# Minibinder variants against a tetratricopeptide repeat protein

The target is a tetratricopeptide repeat-containing protein, possibly a single domain of it.

Target sequence: MKKWMFFGALLCLGLGGCATHGCDTSAPGSPCRADYLLYQNDMLQAKLLINERREENYELASALLKRAAKQDATGEAEFYQAVLLIRLGADEHQVNDMLKESADRKYPLAIALLAERTATRDQEKALIYRSQYDELDVAKSGYPSFAQALIVVNKLVARNK

The site is largely helical, with contributions from neighbouring loops. It combines hydrophobic target residues such as L44, L48, L109 and V152 with charged ones such as R33, K47, E52, E76 and K155. The binder is an 80-residue miniprotein that meets this surface with three helices.

Starting binder sequence: MSYELAFTMLDQLRESGLEDKDWLLFEAFQFRNQASRMPEGSEEREAYEKLAEVLEKVADEGVEEAYEEVRKERDKEENQ

Backbone model:
Amino acid sequence: MKKWMFFGALLCLGLGGCATHGCDTSAPGSPCRADYLLYQNDMLQAKLLINERREENYELASALLKRAAKQDATGEAEFYQAVLLIRLGADEHQVNDMLKESADRKYPLAIALLAERTATRDQEKALIYRSQYDELDVAKSGYPSFAQALIVVNKLVARNK
Amino acid sequence: MSYELAFTMLDQLRESGLEDKDWLLFEAFQFRNQASRMPEGSEEREAYEKLAEVLEKVADEGVEEAYEEVRKERDKEENQ
């Protein structure tokens, strides 16, 4: 484990277009690589803590997800934050808002979960989420199917194993 | 290529005892999806593809077999 993972990246303060250039995440010691590695470690650790199902670790998992969300473009961090909210019995509006942020980035599990959670109250809206799932590149590849996504997400949101 | 993230993932999977194949295969798919958005031949793409391969191996053969395979690959690369 690297002791200086807190070493801040001085983002490029470039004149105009610098923020639009990709960073070289492969260069050892570069600020972009440090941010990339921190993001990947935060996301992985949070997901594993969530799968361990020890409630005393949920505060740490949440903090890791919030930090990972700064770099995450996939919606994964918001999805796992929603998993924690569900397990902790949070308000339905709070849960749905978090899932919608994740689904807006096209995270497959968030779209699948929204389709399922909406089905009992608004069948037309649930069909819209199902159609969004069917438009994903994952659906065109055949894995995970909508049914397989539901298997994964339903295990994740269950309070007990 | 850097094997550090792969070893970190394997260490955490071993410690957690997580064996849910459905989750492991979904995670592998997500890493492959991320890799497809990166330039061909880039080190970032290769790193994501490696993580996916490791997760698939864990799902198929368990964490200890995957750990040994990654260690063997790193050792071979260092001896070149």
């Amino acid at each position: 484990m690297k002791k200086w993972m807190f070493f801040g990246a001085l983002l490029c303060l470039g004149l105009g277009g610098c923020a639009t250039h990709g960073c070289d995440t492969s260069a050892p010691g570069s600020p972009c690589r440090a941010d990339y590695l921190l993001y990947q470690n935060d996301m992985l650790q949070a997901k594993l803590l969530i799968n361990e199902r020890r409630e005393e670790n949920y505060e740490l998992a949440s903090a890791l997800l919030k930090r990972a969300a700064k770099q995450d473009a996939t919606g994964e961090a918001e999805f796992y934050q929603a998993v924690l909210l569900i397990r902790l019995g949070a308000d339905e509006h709070q849960v749905n808002d978090m899932l919608k942020e994740s689904a807006d980035r096209k995270y497959p599990l968030a779209i699948a979960l929204l389709a399922e959670r909406t089905a009992t109250r608004d069948q037309e809206k649930a069909l819209i989420y199902r159609s969004q799932y069917d438009e994903l590149d994952v659906a065109k590849s055949g894995y995970p199917s909508f049914a397989q996504a539901l298997i994964v997400v339903n295990k994740l949101v269950a309070r007990n194993k | 290529m850097s094997y550090e993230l792969a070893f970190t993932m394997l260490d955490q999977l071993r410690e957690s005892g997580l064996e849910d194949k459905d989750w492991l295969l979904f995670e592998a798919f997500q890493f492959r999806n991320q890799a497809s958005r990166m330039p061909e031949g880039s080190e970032e793409r290769e790193a994501y593809e490696k993580l996916a391969e490791v997760l698939e191996k864990v799902a198929d053969e368990g964490v200890e077999e995957a750990y040994e395979e990654v260690r063997k690959e790193r050792d071979k690369e260092e001896n070149q």

Every structure and binding outcome here comes from computation, and none from experiment. Mutations always refer to the binder. Each variant is made from, and compared with, the baseline, meaning the best design up to that point.

## 1. L5Y/F26V/E43T

Carrying L5Y/F26V/E43T, the binder is predicted to bind about as well as the baseline, which stays in place. In helix 2, F26 lies against target Y107, P108, L109 and P144, whereas the smaller valine reaches L109 and V152. Y5 adds a hydrogen bond to the backbone of target Q40, and T43 only grazes target S26. The pose shifts, and binder Q30 gains hydrogen bonds to target T74 and E76, so gains may offset losses.

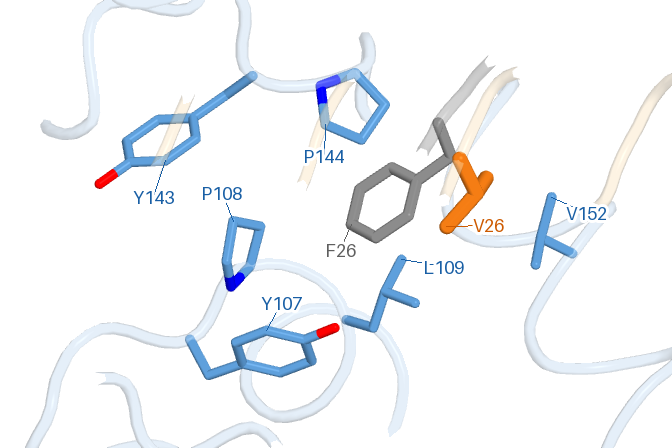
F26V near target Y107, P108, L109, P144 and V152, with the old side chain gray, the new one orange and target residues blue. Here and below, any dashes link polar atoms that lie close in one sampled model; the description keeps to bonds found in a majority of the models.

## 2. L5E/D22R/E27Q

L5E/D22R/E27Q is predicted to impair binding severely, and no reliable pose emerges. In the baseline, L5 rests on target Q40, while D22 and E27 form salt bridges with target K155 and K47. The variant removes both acids and puts a positive charge near K155. Repulsion is plausible, but no single mutation can be blamed.

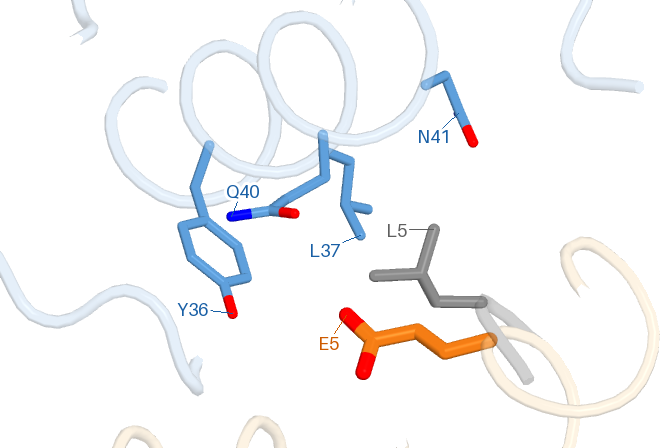
L5E laid onto the earlier design's pose, near target Y36, L37, Q40 and N41.

## 3. E4D/E27W

What E4D/E27W produces is far weaker predicted binding, without a dependable pose. Binder E4 has no persistent target contact, so suspicion falls on helix 2, where E27 pairs with target K47 and hydrogen-bonds to target Y80. A bulky indole probably fits this polar spot poorly.

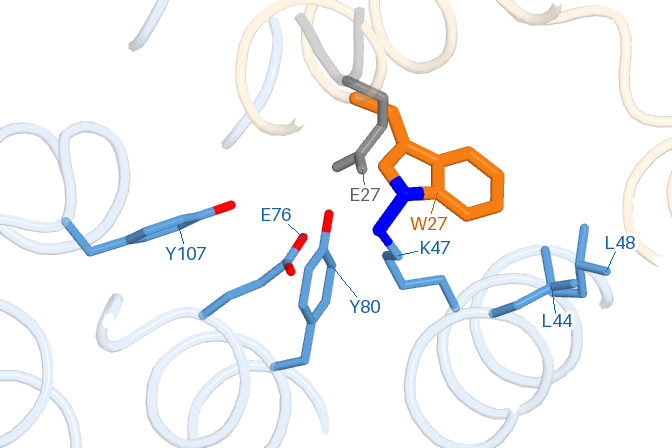
E27W among target L44, K47, L48, E76, Y80 and Y107.

## 4. S2W/S16N/F29N

With S2W/S16N/F29N, the binder is expected to bind less well than the baseline. Position 2 stays clear of the target, and N16 touches target E52 as the serine does. The main change is in helix 2, where F29 covers target V138, Y143 and P144 but asparagine offers only a hydrogen bond to the Y143 backbone. Binder F26 also loses target Y107. Lost hydrophobic packing is the likeliest cause.

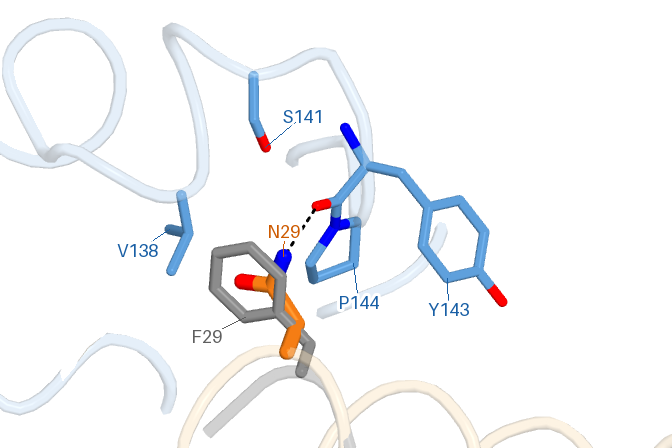
F29N beside target V138, S141, Y143 and P144.

## 5. D20I

D20I greatly weakens computed binding, leaving the pose uncertain. Binder D20 sits in the loop before helix 2 and forms a salt bridge with target K155. Isoleucine cannot make that pair, and its branched side chain may also suit the turn poorly.

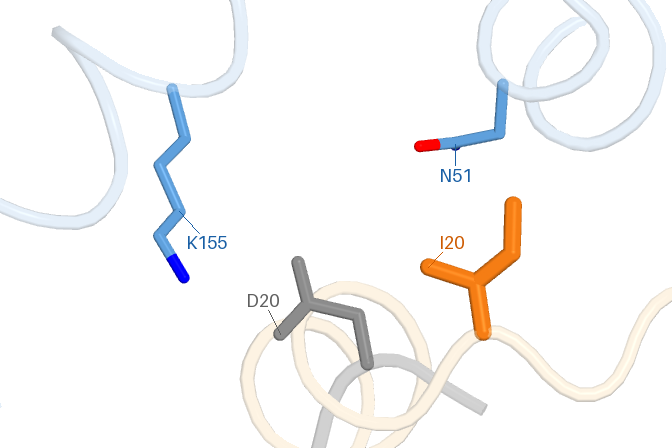
D20I near target N51 and K155.

## 6. E27A

The predicted result of E27A is much weaker binding, with no reliable placement on the target. Alanine gives up both the salt bridge to target K47 and the hydrogen bond to target Y80. Since it adds no bulk, the loss suggests that the polar contacts themselves matter.

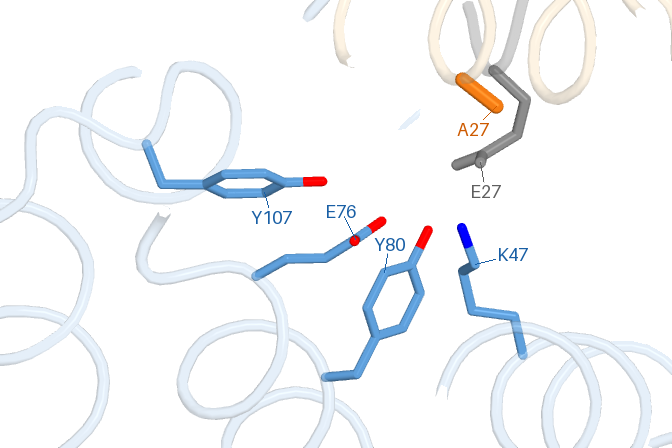
E27A with target K47, E76, Y80 and Y107.

## 7. E27K

Carrying E27K, the binder is heavily impaired in modelled binding and has no dependable pose. Binder E27 lies near target E76, so reversing its charge could relieve a repulsion. However, lysine would face target K47 and cannot accept a hydrogen bond from target Y80, which probably outweighs any relief.

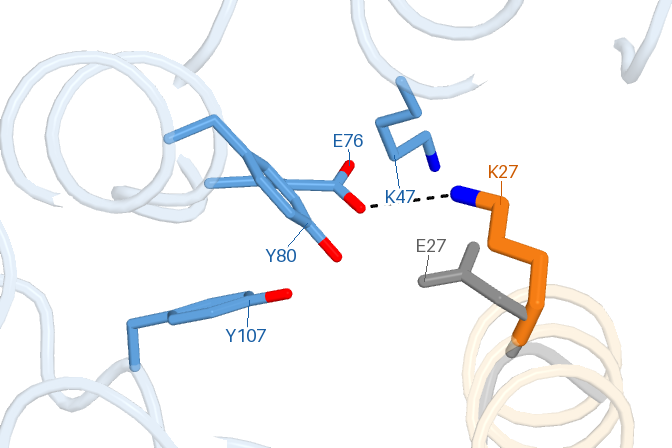
E27K with target K47, E76, Y80 and Y107.

## 8. D22Y/F26L/Y48A

D22Y/F26L/Y48A is expected to impair binding. Y22 keeps contact with target I151 but loses the salt bridge to K155. L26 reaches target L109 and V152, giving up Y107, P108 and P144. In helix 3, alanine forfeits the tyrosine's packing on target Y36 and Q40 and its hydrogen bond to Q40. Binder W23 also loses its bond to target Y80. The few contacts gained elsewhere apparently do not compensate.

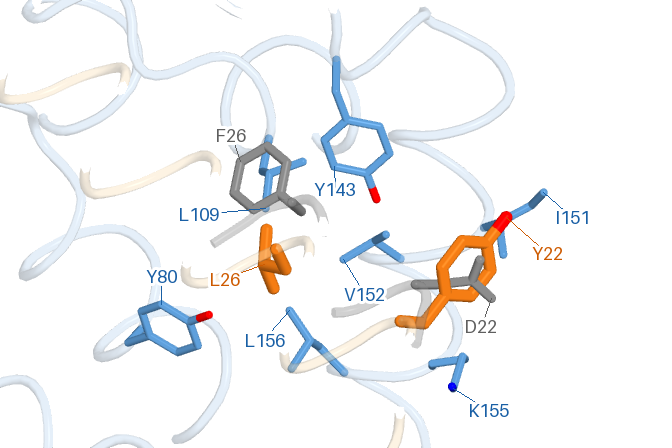
F26L and D22Y near target Y80, L109, Y143, I151, V152 and K155.

## 9. E27Q/E44D

What E27Q/E44D yields is essentially unaltered predicted binding, so the baseline stands. Q27 hydrogen-bonds to target K47 and Y80, suggesting that this position needs a well-placed acceptor more than a charge. That also makes E27Q an unlikely sole cause of the loss in variant 2. Some compensation is possible, since D44 trades contact with target T25 for a salt bridge with R33, and binder Q30 gains bonds to target E76 and Y107.

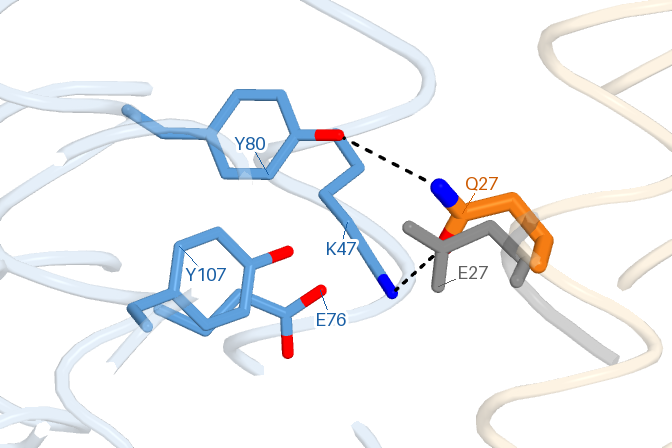
E27Q with target K47, E76, Y80 and Y107.

## 10. L5T/D22M/E44K

With L5T/D22M/E44K, the binder is predicted to bind more weakly, and its pose moves. T5 loses the leucine's contact with target Q40, and position 44 switches from target T25 to Y36. M22 lies against target Q148, I151 and V152 and makes a backbone hydrogen bond to Y143, but cannot pair with K155. The added packing may not repay that lost salt bridge, though the other mutations could contribute.

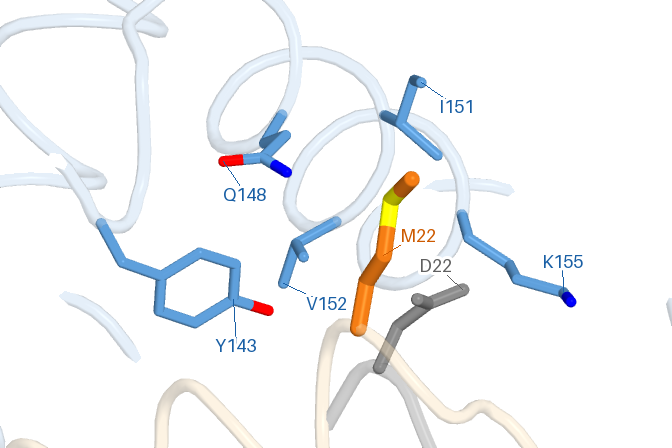
D22M near target Y143, Q148, I151, V152 and K155.

## 11. L25R/E44P

L25R/E44P is predicted to improve binding, and becomes the baseline. Position 25 only brushes target Y143 with either side chain. Near the start of helix 3, where proline is often well tolerated, P44 rests on target Y36, whereas the glutamate touches T25. Binder L13, W23 and F26 gain contacts with target L48, N51 and V152 respectively, although binder Y48 loses its hydrogen bond to target Q40. Better overall seating may explain the gain, which cannot be assigned to either mutation alone.

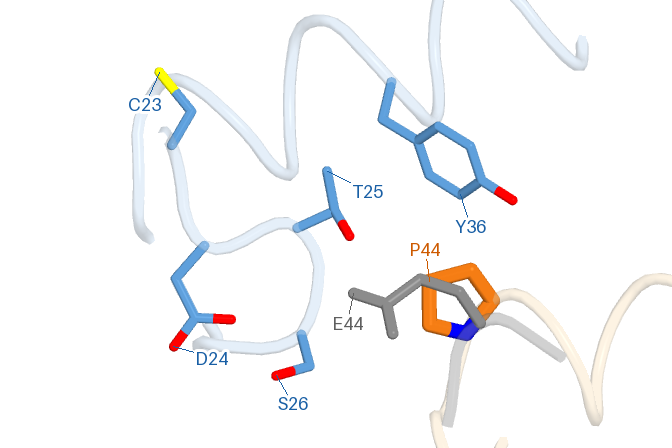
E44P near target D24, T25, S26 and Y36.

## 12. L5A/D20E/E43N

L5A/D20E/E43N produces far weaker computed binding. E20 retains the salt bridge to target K155, but A5 loses target Q40, and N43 loses the glutamate's contact with target S26 and its salt bridge to R33. The pose shifts, separating binder L13 from target L48 and binder F26 from target V152. The cost may therefore be spread across the interface.

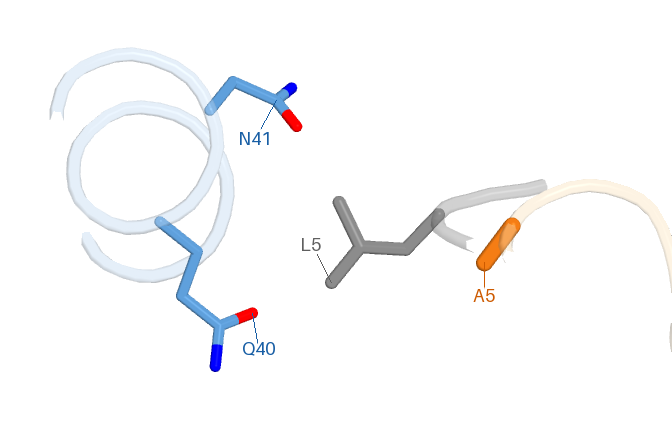
L5A beside target Q40 and N41.

## 13. W23Y/E43H/Y48L

Carrying W23Y/E43H/Y48L, the binder is expected to bind much less well. In helix 2, Y23 keeps the hydrogen bond to target Y80 and adds one to N51, but lacks the tryptophan's packing against K47. H43 touches target R33 without the salt bridge, and L48 in the binder only skims target Y36 and Q40. Reduced aromatic surface and a lost charge pair are both plausible causes.

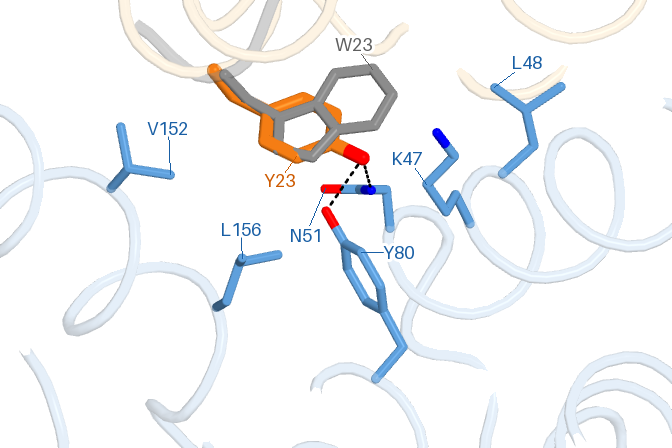
W23Y among target K47, L48, N51, Y80, V152 and L156.

## 14. Q34E

Q34E weakens modelled binding. In helix 2, Q34 touches target T74, while the glutamate instead hydrogen-bonds to target H21. The pose shifts, and binder F26 loses target V152. A negative charge may be unwelcome in the neighbourhood of target E76.

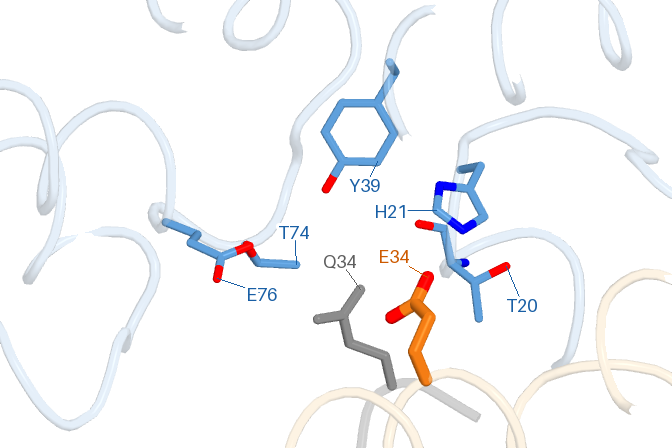
Q34E near target H21, Y39, T74 and E76.

## 15. Q12R

What Q12R produces is much tighter predicted binding, and it is carried forward. In helix 1, the glutamine simply lies against target L48. Arginine keeps that contact and adds a hydrogen bond to target Q45 and a salt bridge with E52. Its long stem and charged tip appear well matched to a hydrophobic patch with a polar rim. Binder Y48 also gains a hydrogen bond to target Y36.

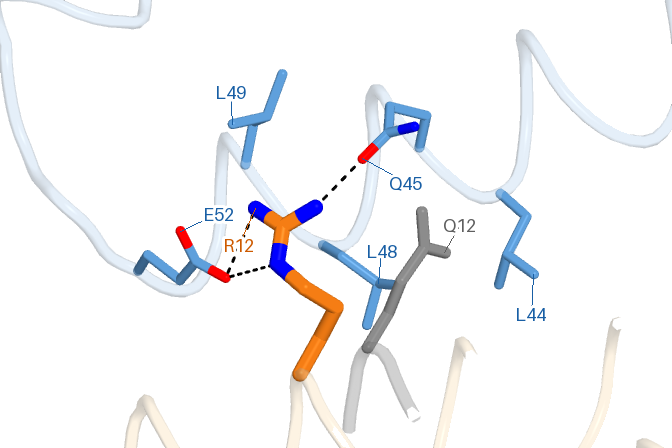
Q12R with target L44, Q45, L48, L49 and E52.

## 16. L18D/Q34Y/A47N

With L18D/Q34Y/A47N, the binder improves in modelled binding, and all three mutations join the baseline. Q34, which in the preceding baseline hydrogen-bonds to target Y39, gives way to a tyrosine that rests on T74 and E76 and bonds to E76. In helix 3, N47 hydrogen-bonds to target Q40, which alanine hardly reaches. In the loop, D18 gives up target N51 and only grazes K161. The new polar contacts plausibly account for the gain, but their shares are unresolved.

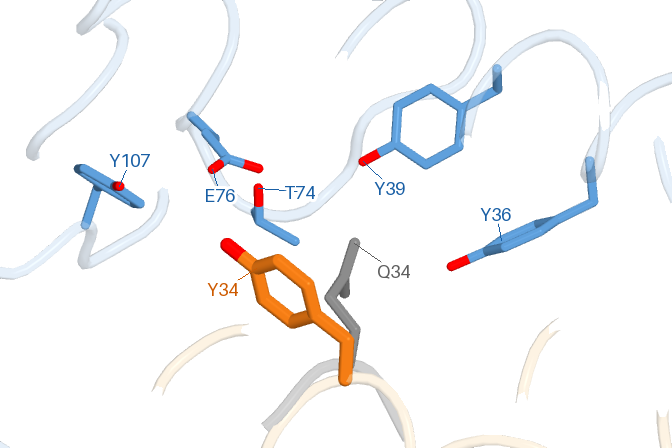
Q34Y near target Y36, Y39, T74, E76 and Y107.

## 17. E15S/R25F

E15S/R25F is expected to make no real difference to binding, and is not adopted. Binder E15 pairs with target R54 but sits close to the like-charged E52. Serine replaces this with a hydrogen bond to E52 and a backbone bond to R54, apparently an even trade. Position 25 remains in marginal contact with target Y143.

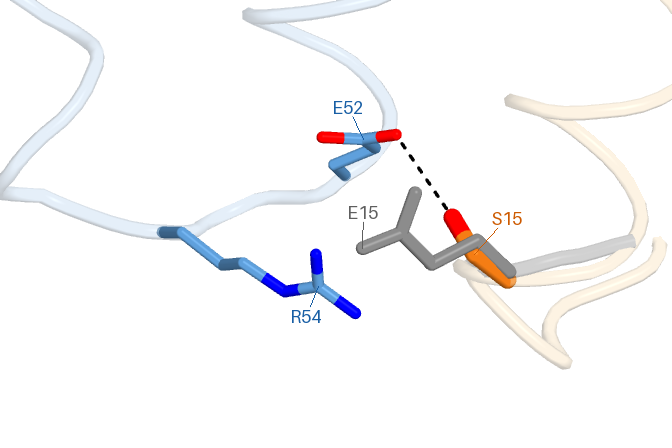
E15S beside target E52 and R54.

## 18. R37H/S42H

R37H/S42H leaves predicted binding about the same, so the baseline holds. Position 37 has no lasting target contact with either residue. In the loop before helix 3, S42 touches target S26, while histidine rests on and hydrogen-bonds to T25. Such bonds at the edge of the site may add little in competition with water.

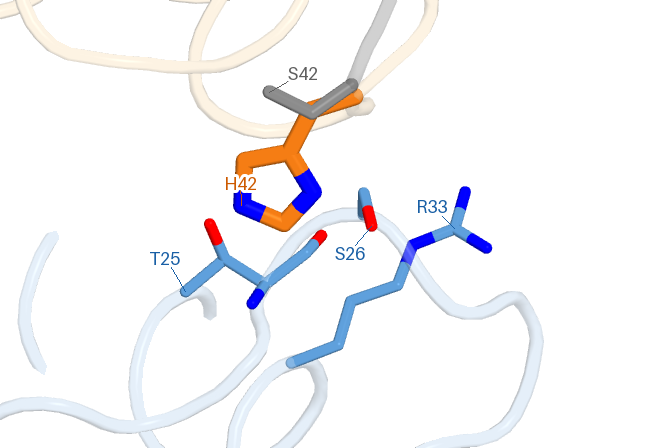
S42H near target T25, S26 and R33.

## The resulting design and what the target favors

The best design is variant 16, carrying Q12R/L18D/L25R/Q34Y/E44P/A47N. It has a confidently modelled interface and is predicted to bind far better than the starting binder.

Final binder sequence: MSYELAFTMLDRLRESGDEDKDWLRFEAFQFRNYASRMPEGSEPRENYEKLAEVLEKVADEGVEEAYEEVRKERDKEENQ

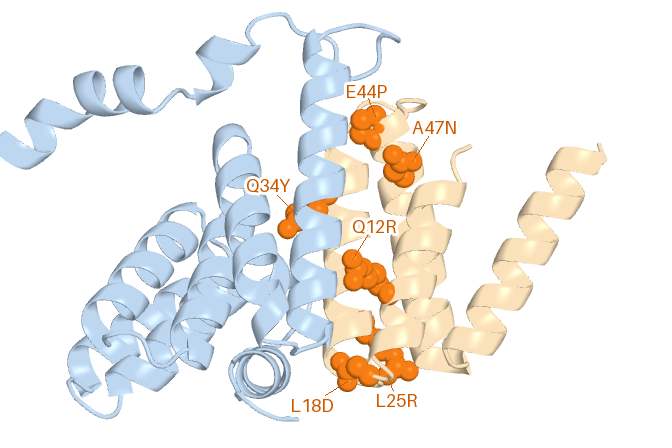
The final complex, with the target pale blue, the binder pale orange and side chains that differ from the start as orange spheres.

The clearest preferences come from single mutations. The predictions favor arginine at binder position 12, spanning target L48 and E52, and aspartate at 20, facing target K155. At 27 they favor a hydrogen-bond acceptor for target K47 and Y80, either glutamate or, in one combination, glutamine.

Combined mutations give more tentative support for binder W23 and F29 over their hydrophobic patches, D22 by target K155, and E43 by target R33. Binder Y34 appears to suit target T74 and E76, while P44, N47 and Y48 suit target Y36 and Q40. Binder position 26 stays hydrophobic in every variant, although a smaller residue can be accommodated, and positions 15, 25, 37 and 42 look permissive.

The predictions argue against alanine, lysine and probably tryptophan at binder position 27, isoleucine at 20 and glutamate at 34. They also discourage giving up aromatic packing or the K155 salt bridges for new contacts elsewhere.